Biochemist: An arginine projects from a loop at this site on a DUF433 domain-containing protein from Cyanophyceae, and a nanobody is modelled against it.

The target is: MNTQLANSLAEAVSALSLEDFQAFQAALLEHMVRKTPGVAGGHACVRNTRIAVWTLISLAQQGADDEGLVRNFPGLTPFDLLAVRVYYQAHQTEIDGLIASHHSEDAWDAV

The starting nanobody, numbered sequentially, is: QVQLVESGGGLVQAGGSLRLSCAASGFTGRILYLHWYRQAPGKEREWVAAIEWGNGNTHYADSVKGRFTISRDNAKNTVYLQMNSLKPEDTAVYYCNVDALGRGYGEEEYWGQGTQVTVSS

Structure prediction before any mutation:
């Protein structure tokens, strides 16, 4: 844990003008949700994790609450879930399409 | 308990072909993705290919695109990696990797033991 780095970043962010703070927020959200080749089909994931946005949104739609999600996905933070919801609001067609495309039950049904 | 068993590795000359299999058993939750990774001696493990279980979409690393094909058998819990036009650079231990959603909806990751592929020139 690098407390000096964390404090330095927070100090820099808190000193931003309103316009620059809004630009920072947009930039931060873009880094908090990433698409990486070879990770979860290349779909939007939380930060550098393998946890896909569509998976989290699908589970929330099925009744999972934030506490349950954080508990059941190691490395997931409440702040990540905020970013996931903001991403979903801006990218509903993308995420809804992924959720719909993964409704196939034939993968392990024959077990 | 979950098991992933790779097979099909071996020694092959450059330009040849091999077909790897990953047999999966013991899953009680939902499989999301199956990946193939490889690791050459002295190198970091690198991603090779993936299949999305729910929709069948496939993805490939640039180094293997056009030469390797990932597929699954709908009647069996088996995924294949067809490797054509093999090069000495493809020499590695190949690992099957599964991302799954457990019964409690937590994400689970599983790895196989690996199968050796050796491509001689």
């Amino acid at each position: 844990m690098n407390t000096q780095l964390a404090n330095s970043l927070a100090e820099a962010v808190s000193a931003l003008s309103l316009e620059d703070f809004q630009a920072f927020q947009a930039a931060l959200l873009e880094h908090m949700v990433r698409k990486t080749p070879g990770v979860a089909g290349g779909h939007a994931c939380v930060r550098n994790t393998r946890i896909a946005v569509w998976t989290l949104i699908s589970l929330a739609q099925q009744g999972a609450d934030d506490e349950g999600l954080v508990r059941n996905f190691p490395g997931l933070t409440p702040f990540d879930l905020l970013a996931v919801r903001v991403y979903y609001q801006a990218h509903q067609t993308e995420i809804d399409g992924l959720i719909a495309s993964h409704h196939s039950e034939d993968a392990w049904d024959a077990v | 308990q979950v098991q992933l068993v790779e097979s099909g590795g071996g020694l092959v000359q450059a330009g040849g072909s091999l077909r790897l299999s990953c047999a999966a058993s013991g899953f009680t939750g939902r499989i999301l993705y199956l990946h193939w990774y490889r690791q050459a001696p002295g190198k970091e493990r690198e991603w090779v290919a993936a299949i999305e279980w729910g929709n069948g979409n496939t993805h490939y690393a640039d180094s293997v695109k056009g030469r390797f094909t990932i597929s699954r058998d709908n009647a069996k819990n088996t995924v294949y990696l067809q490797m054509n036009s093999l090069k000495p650079e493809d020499t590695a231990v190949y690992y099957c990797n599964v991302d799954a959603l457990g019964r409690g909806y937590g994400e689970e990751e599983y790895w196989g033991q690996g199968t050796q592929v050796t491509v001689s020139s």

What surrounds that arginine?

Structural biologist: The target's Arg50 shares the site with helices bearing Trp54, Phe73 and His102, and a loop around Gly41. All structures and outcomes here are computed, so however believable, they are not measurements.

Biochemist: Each trial mutates the parent sequence, the best nanobody so far. What about Tyr105Ile in CDR3?

Structural biologist: The tyrosine lies against the target's Leu59, Ala64 and Asn72. Isoleucine is predicted to be tolerated, without improving on the parent. It keeps only Leu59, so the ring's wider reach seems dispensable.

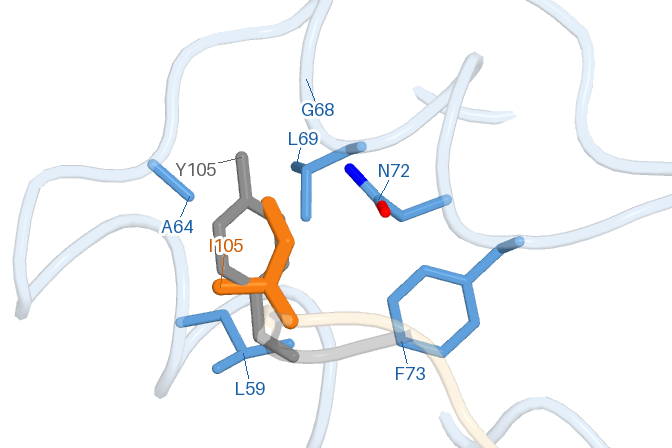
Tyr105Ile near the target's Leu59, Ala64 and Asn72, with the old side chain gray, the new orange and target residues blue. Each close-up shows one of several predicted models, with close polar atoms joined by dashes; some don't hold up in repeat predictions, and the text doesn't count them.

Biochemist: And Glu52Tyr, in CDR2?

Structural biologist: Glu52 hydrogen-bonds to the target's His43 and His102. The mutation brings a large predicted loss, with no reliable binding pose. A bulky ring probably cannot replace a carboxylate bridging those histidines.

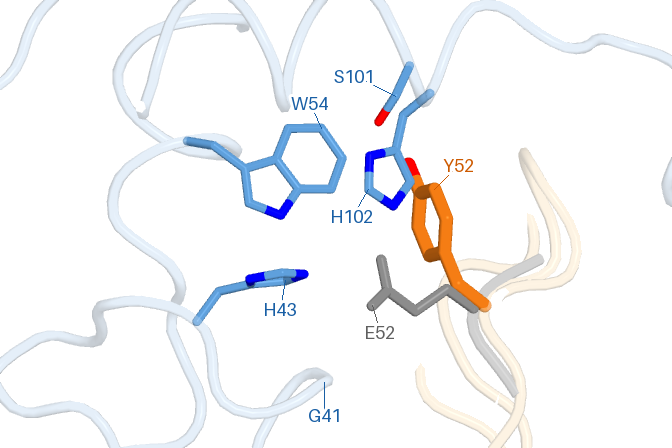
Glu52Tyr, overlaid on the earlier pose, by the target's His43 and His102.

Biochemist: How does Leu32Met fare in CDR1?

Structural biologist: Leu32 rests on the target's Trp54. The prediction is essentially unchanged, and the parent stays. Methionine preserves that contact, as suits a flexible, nonpolar chain.

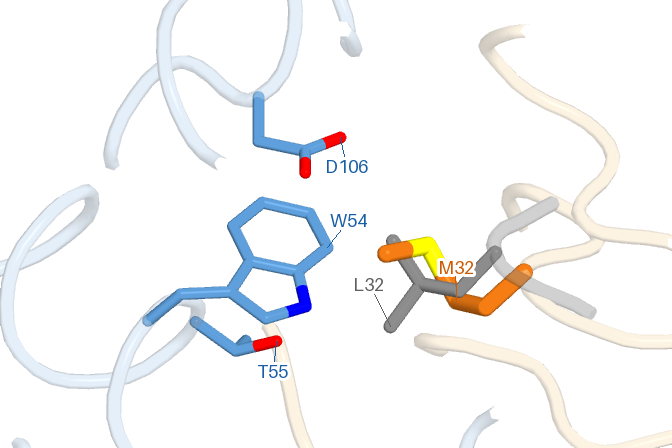
Leu32Met beside the target's Trp54 and Thr55.

Biochemist: Next door, Tyr33Arg?

Structural biologist: Tyr33 covers the target's Ala40 and Gly41 and hydrogen-bonds to Trp54. Arginine comes out far behind in the prediction, and the complex becomes uncertain. Perhaps a flexible cation cannot reproduce the ring's flat packing and placed hydroxyl.

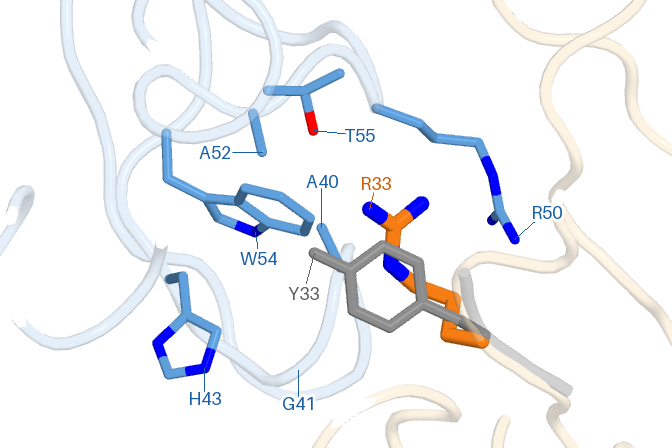
Tyr33Arg among the target's Ala40, Gly41 and Trp54.

Biochemist: What does Gly54Arg do in CDR2?

Structural biologist: The glycine only grazes the target's Ser101, His102 and Ser104. Arginine is a predicted gain and joins the parent sequence. It lies against His102 and hydrogen-bonds to the Ser104 backbone, probably exploiting surface that glycine leaves bare. The nanobody's Asn55 also gains a hydrogen bond to His102, while its Arg72 and Asn74 meet the target's Trp108.

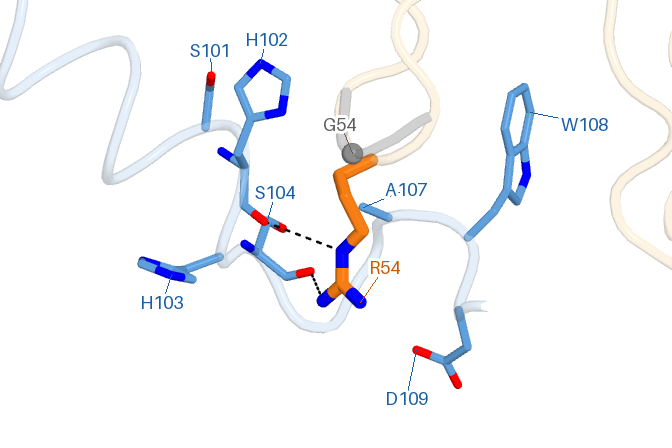
Gly54Arg near the target's His102, Ser104 and Trp108.

Biochemist: And Tyr33Ser?

Structural biologist: In this parent, Tyr33 also hydrogen-bonds to the target's Ala40 backbone. Serine is predicted to be very damaging, leaving no dependable pose. Taken with arginine, this suggests that polarity cannot substitute for the ring's shape and reach.

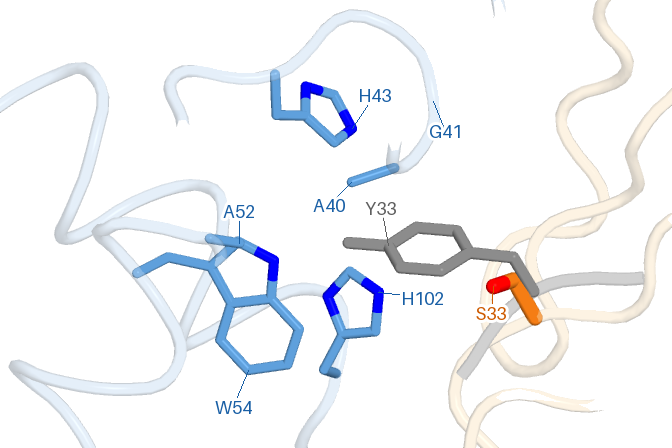
Tyr33Ser by the target's Ala40, Gly41 and Trp54.

Biochemist: What about Leu32Val?

Structural biologist: Leucine still leans on the target's Trp54. Valine underperforms badly in silico and yields no convincing complex. Since methionine is tolerated, valine may be too short, or awkwardly branched near the backbone.

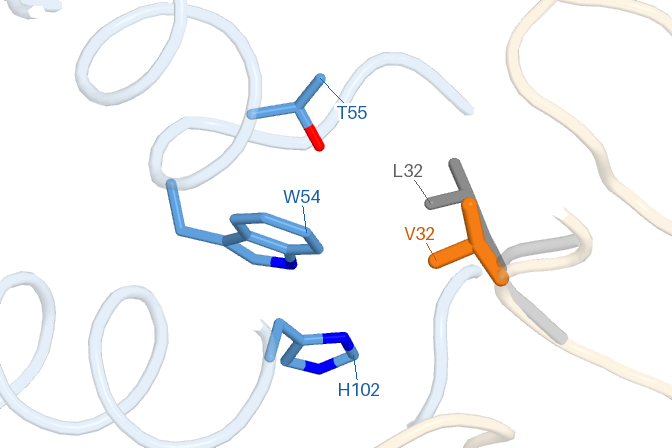
Leu32Val next to the target's Trp54.

Biochemist: In CDR3, Glu109Asp?

Structural biologist: Glu109 forms a salt bridge with the target's Arg50. The modelled interaction holds level, so glutamate stays. Aspartate keeps the bridge, suggesting either length serves, although the nanobody's Arg72 and Asn74 leave the target's Trp108.

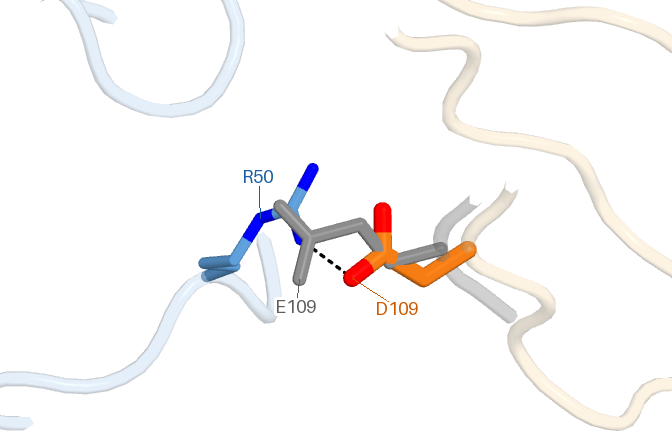
Glu109Asp with the target's Arg50.

Biochemist: How about Ile31Phe in CDR1?

Structural biologist: Ile31 now touches the target's last residue, Val111. Phenylalanine gives a predicted loss. It finds no lasting contact, and the nanobody's Arg30 replaces Arg72 and Asn74 against the target's Trp108. The larger ring may shift the loop.

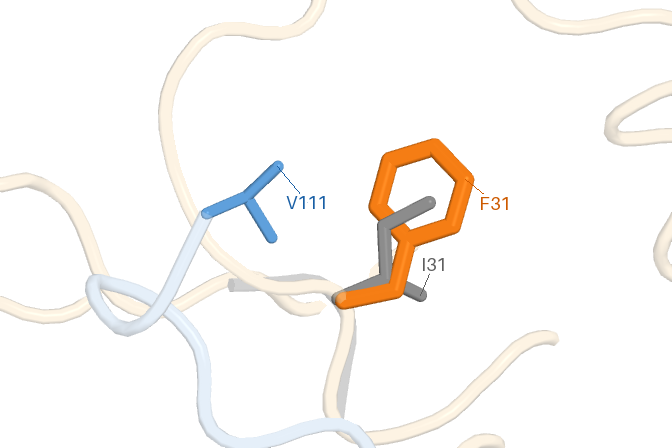
Ile31Phe and the target's Val111.

Biochemist: What happens with Ile51Ser/Tyr105Lys?

Structural biologist: The nanobody's Ile51, in CDR2, contacts the target's Trp108, while Tyr105 spans Leu59, Ala64, Asn72 and Phe73. The pair comes out behind in the prediction. Serine has no stable contact, and lysine merely brushes Asn72. Both give up nonpolar packing, so either could be responsible.

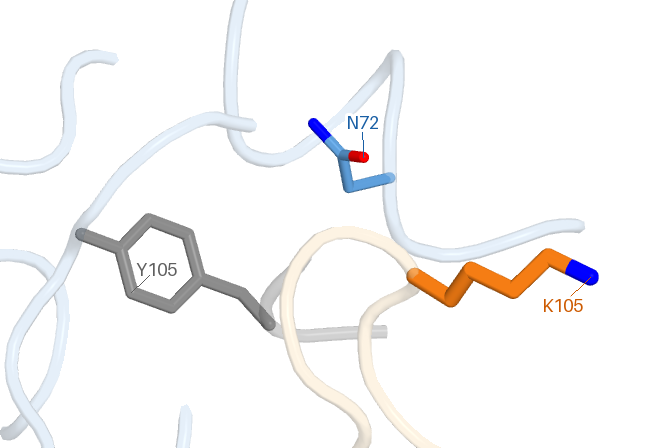
Tyr105Lys by the target's Asn72, with the old binder overlaid on the new pose.

Biochemist: And Asn55Gln in CDR2?

Structural biologist: Asn55 hydrogen-bonds to the target's Ser101 and His102. The modelled interaction gets much weaker, with no trustworthy pose. The amide is retained, so the extra methylene probably pushes it out of register.

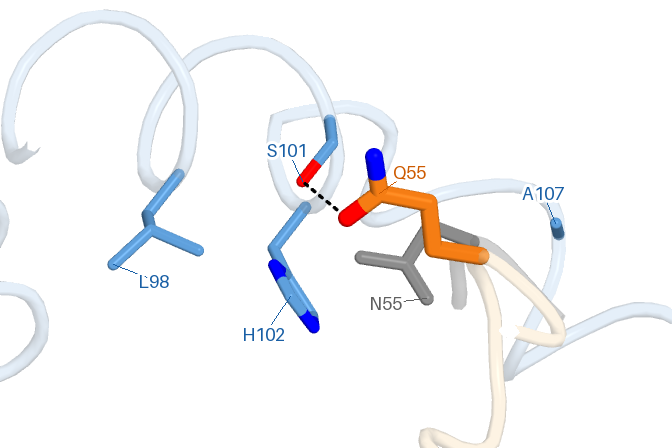
Asn55Gln facing the target's Ser101 and His102.

Biochemist: Further along, His59Asn?

Structural biologist: His59 sits on the target's Gly41 and hydrogen-bonds to its backbone. Asparagine underperforms in silico. The bond survives but the packing goes, and the nanobody's Glu52 and Asn55 each lose some contact with the target's His102. The ring seems to contribute more than polarity.

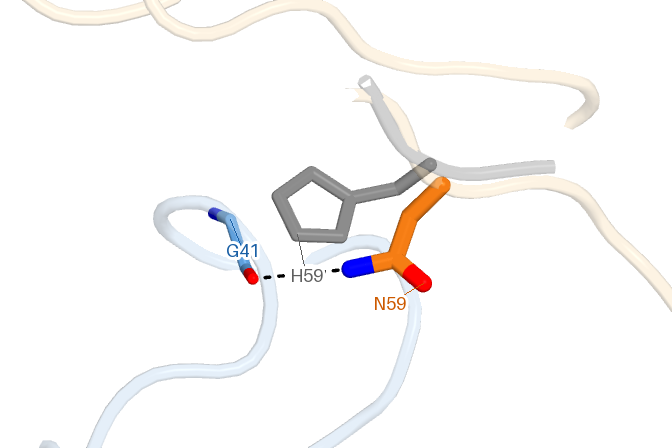
His59Asn at the target's Gly41.

Biochemist: What does Leu32Arg give?

Structural biologist: It replaces the leucine against the target's Trp54. The predicted loss is large, and no pose is credible. Alongside methionine and valine, this suggests the spot needs both reach and an uncharged, nonpolar chain.

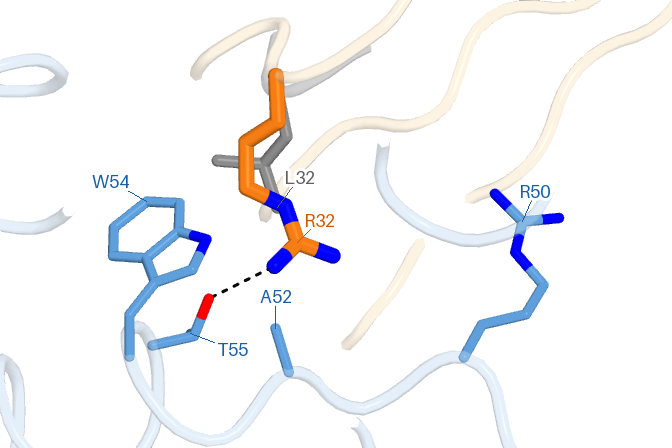
Leu32Arg near the target's Arg50 and Trp54.

Biochemist: And Gly104Pro/Glu107Leu, both in CDR3?

Structural biologist: Gly104 hydrogen-bonds through its backbone to the target's Asn72, and Glu107 lies on Phe73. The pair outperforms the parent in silico and is carried forward. Proline only skims Asn72, but leucine nestles against the target's Arg50, Ile51 and Phe73, and the nanobody's Tyr105 extends to Gly68 and Leu69. Leucine may suit this greasy patch and proline may stiffen the loop, though neither is tested alone.

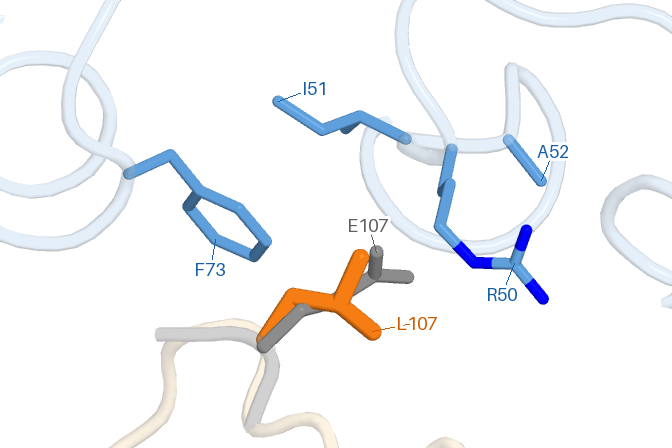
Glu107Leu among the target's Arg50, Ile51 and Phe73.

Biochemist: What about Asp99Glu, in the same loop?

Structural biologist: Asp99 makes a salt bridge to the target's Arg50. Glutamate is predicted to be advantageous and enters the parent sequence. It keeps the bridge and adds packing against Arg50, while the nanobody's Tyr37 and Glu109 lose their bonds to that arginine. The longer acid may simply be better placed.

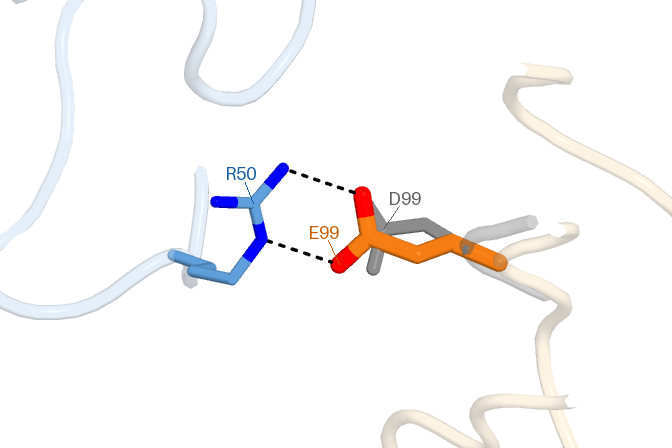
Asp99Glu with the target's Arg50.

Biochemist: How does Asn55Asp/Glu99Asp fare?

Structural biologist: Asn55 bonds to the target's Ser101 and His102, and Glu99 pairs with Arg50. The variant falls far behind in the prediction. Asp55 keeps Ser101 but loses His102, while Asp99 keeps the bridge without the packing. Undoing the previous gain probably costs something, and Asp55 cannot donate a side-chain hydrogen bond, but their shares are unresolved.

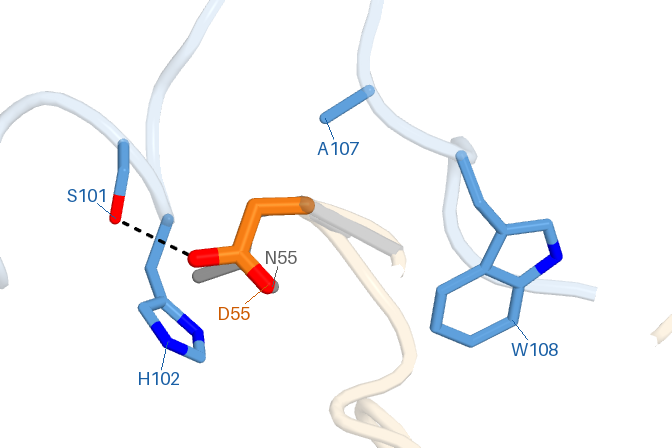
Asn55Asp by the target's Ser101 and His102.

Biochemist: And Gly29Asn/Glu109Asp?

Structural biologist: Neither Gly29, in CDR1, nor Glu109 holds a steady target contact in this parent. The prediction shows no real change, and neither mutation is kept. Asn29 just reaches the target's Trp108 and Asp109 stays unengaged, so both look peripheral.

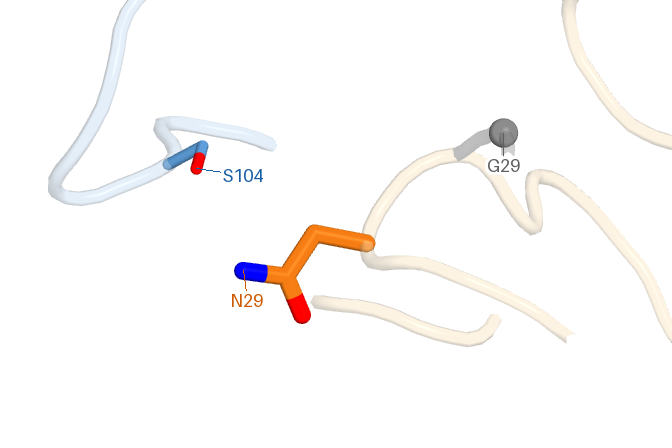
Gly29Asn and the target's Ser104, with the old binder overlaid on the new pose.

Biochemist: What about Pro104Thr/Tyr105His?

Structural biologist: Pro104 grazes the target's Asn72, while Tyr105 spreads over Leu59, Ala64, Gly68, Leu69, Asn72 and Phe73. The pair is predicted to be tolerated, and the parent stands. Threonine still grazes Asn72, histidine has no persistent contact, and the nanobody's Arg72 gains a bond to the target's Trp108 backbone. The contacts do not explain why shedding so much packing costs so little.

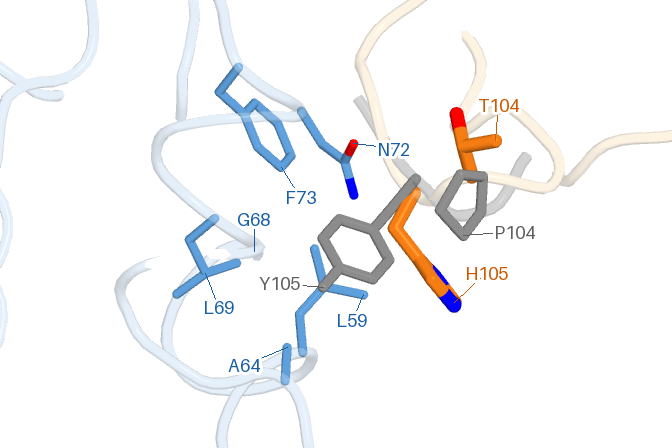
Pro104Thr/Tyr105His near the target's Leu59, Asn72 and Phe73.

Biochemist: Which design is best overall?

Structural biologist: The one carrying Gly54Arg/Asp99Glu/Gly104Pro/Glu107Leu, which comes out far ahead of the start in the prediction, with a confidently modelled interface.

Its sequence is: QVQLVESGGGLVQAGGSLRLSCAASGFTGRILYLHWYRQAPGKEREWVAAIEWRNGNTHYADSVKGRFTISRDNAKNTVYLQMNSLKPEDTAVYYCNVEALGRPYGLEEYWGQGTQVTVSS

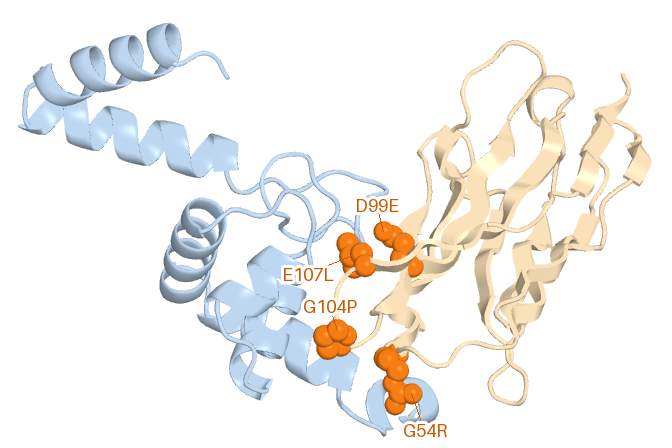
The final complex, with the target pale blue, the nanobody pale orange and side chains differing from the start as orange spheres.

Biochemist: So what does this target want from a binder?

Structural biologist: The predictions favor a closely fitted CDR1 and CDR2. That means leucine or methionine at nanobody position 32 against the target's Trp54, and Tyr33 between that tryptophan and Ala40. Around the target's His43, Ser101 and His102, they favor the nanobody's Glu52, Arg54 and Asn55, with its His59 ring on the target's Gly41.

In CDR3 they favor glutamate at 99 for the target's Arg50, and nonpolar Leu107, in company with Pro104, by the target's Ile51 and Phe73. Nanobody positions 105 and 109 look more forgiving. They disfavor shortening or charging position 32, replacing the rings at 33 and 59, adding bulk at 31 or 52, and lengthening Asn55.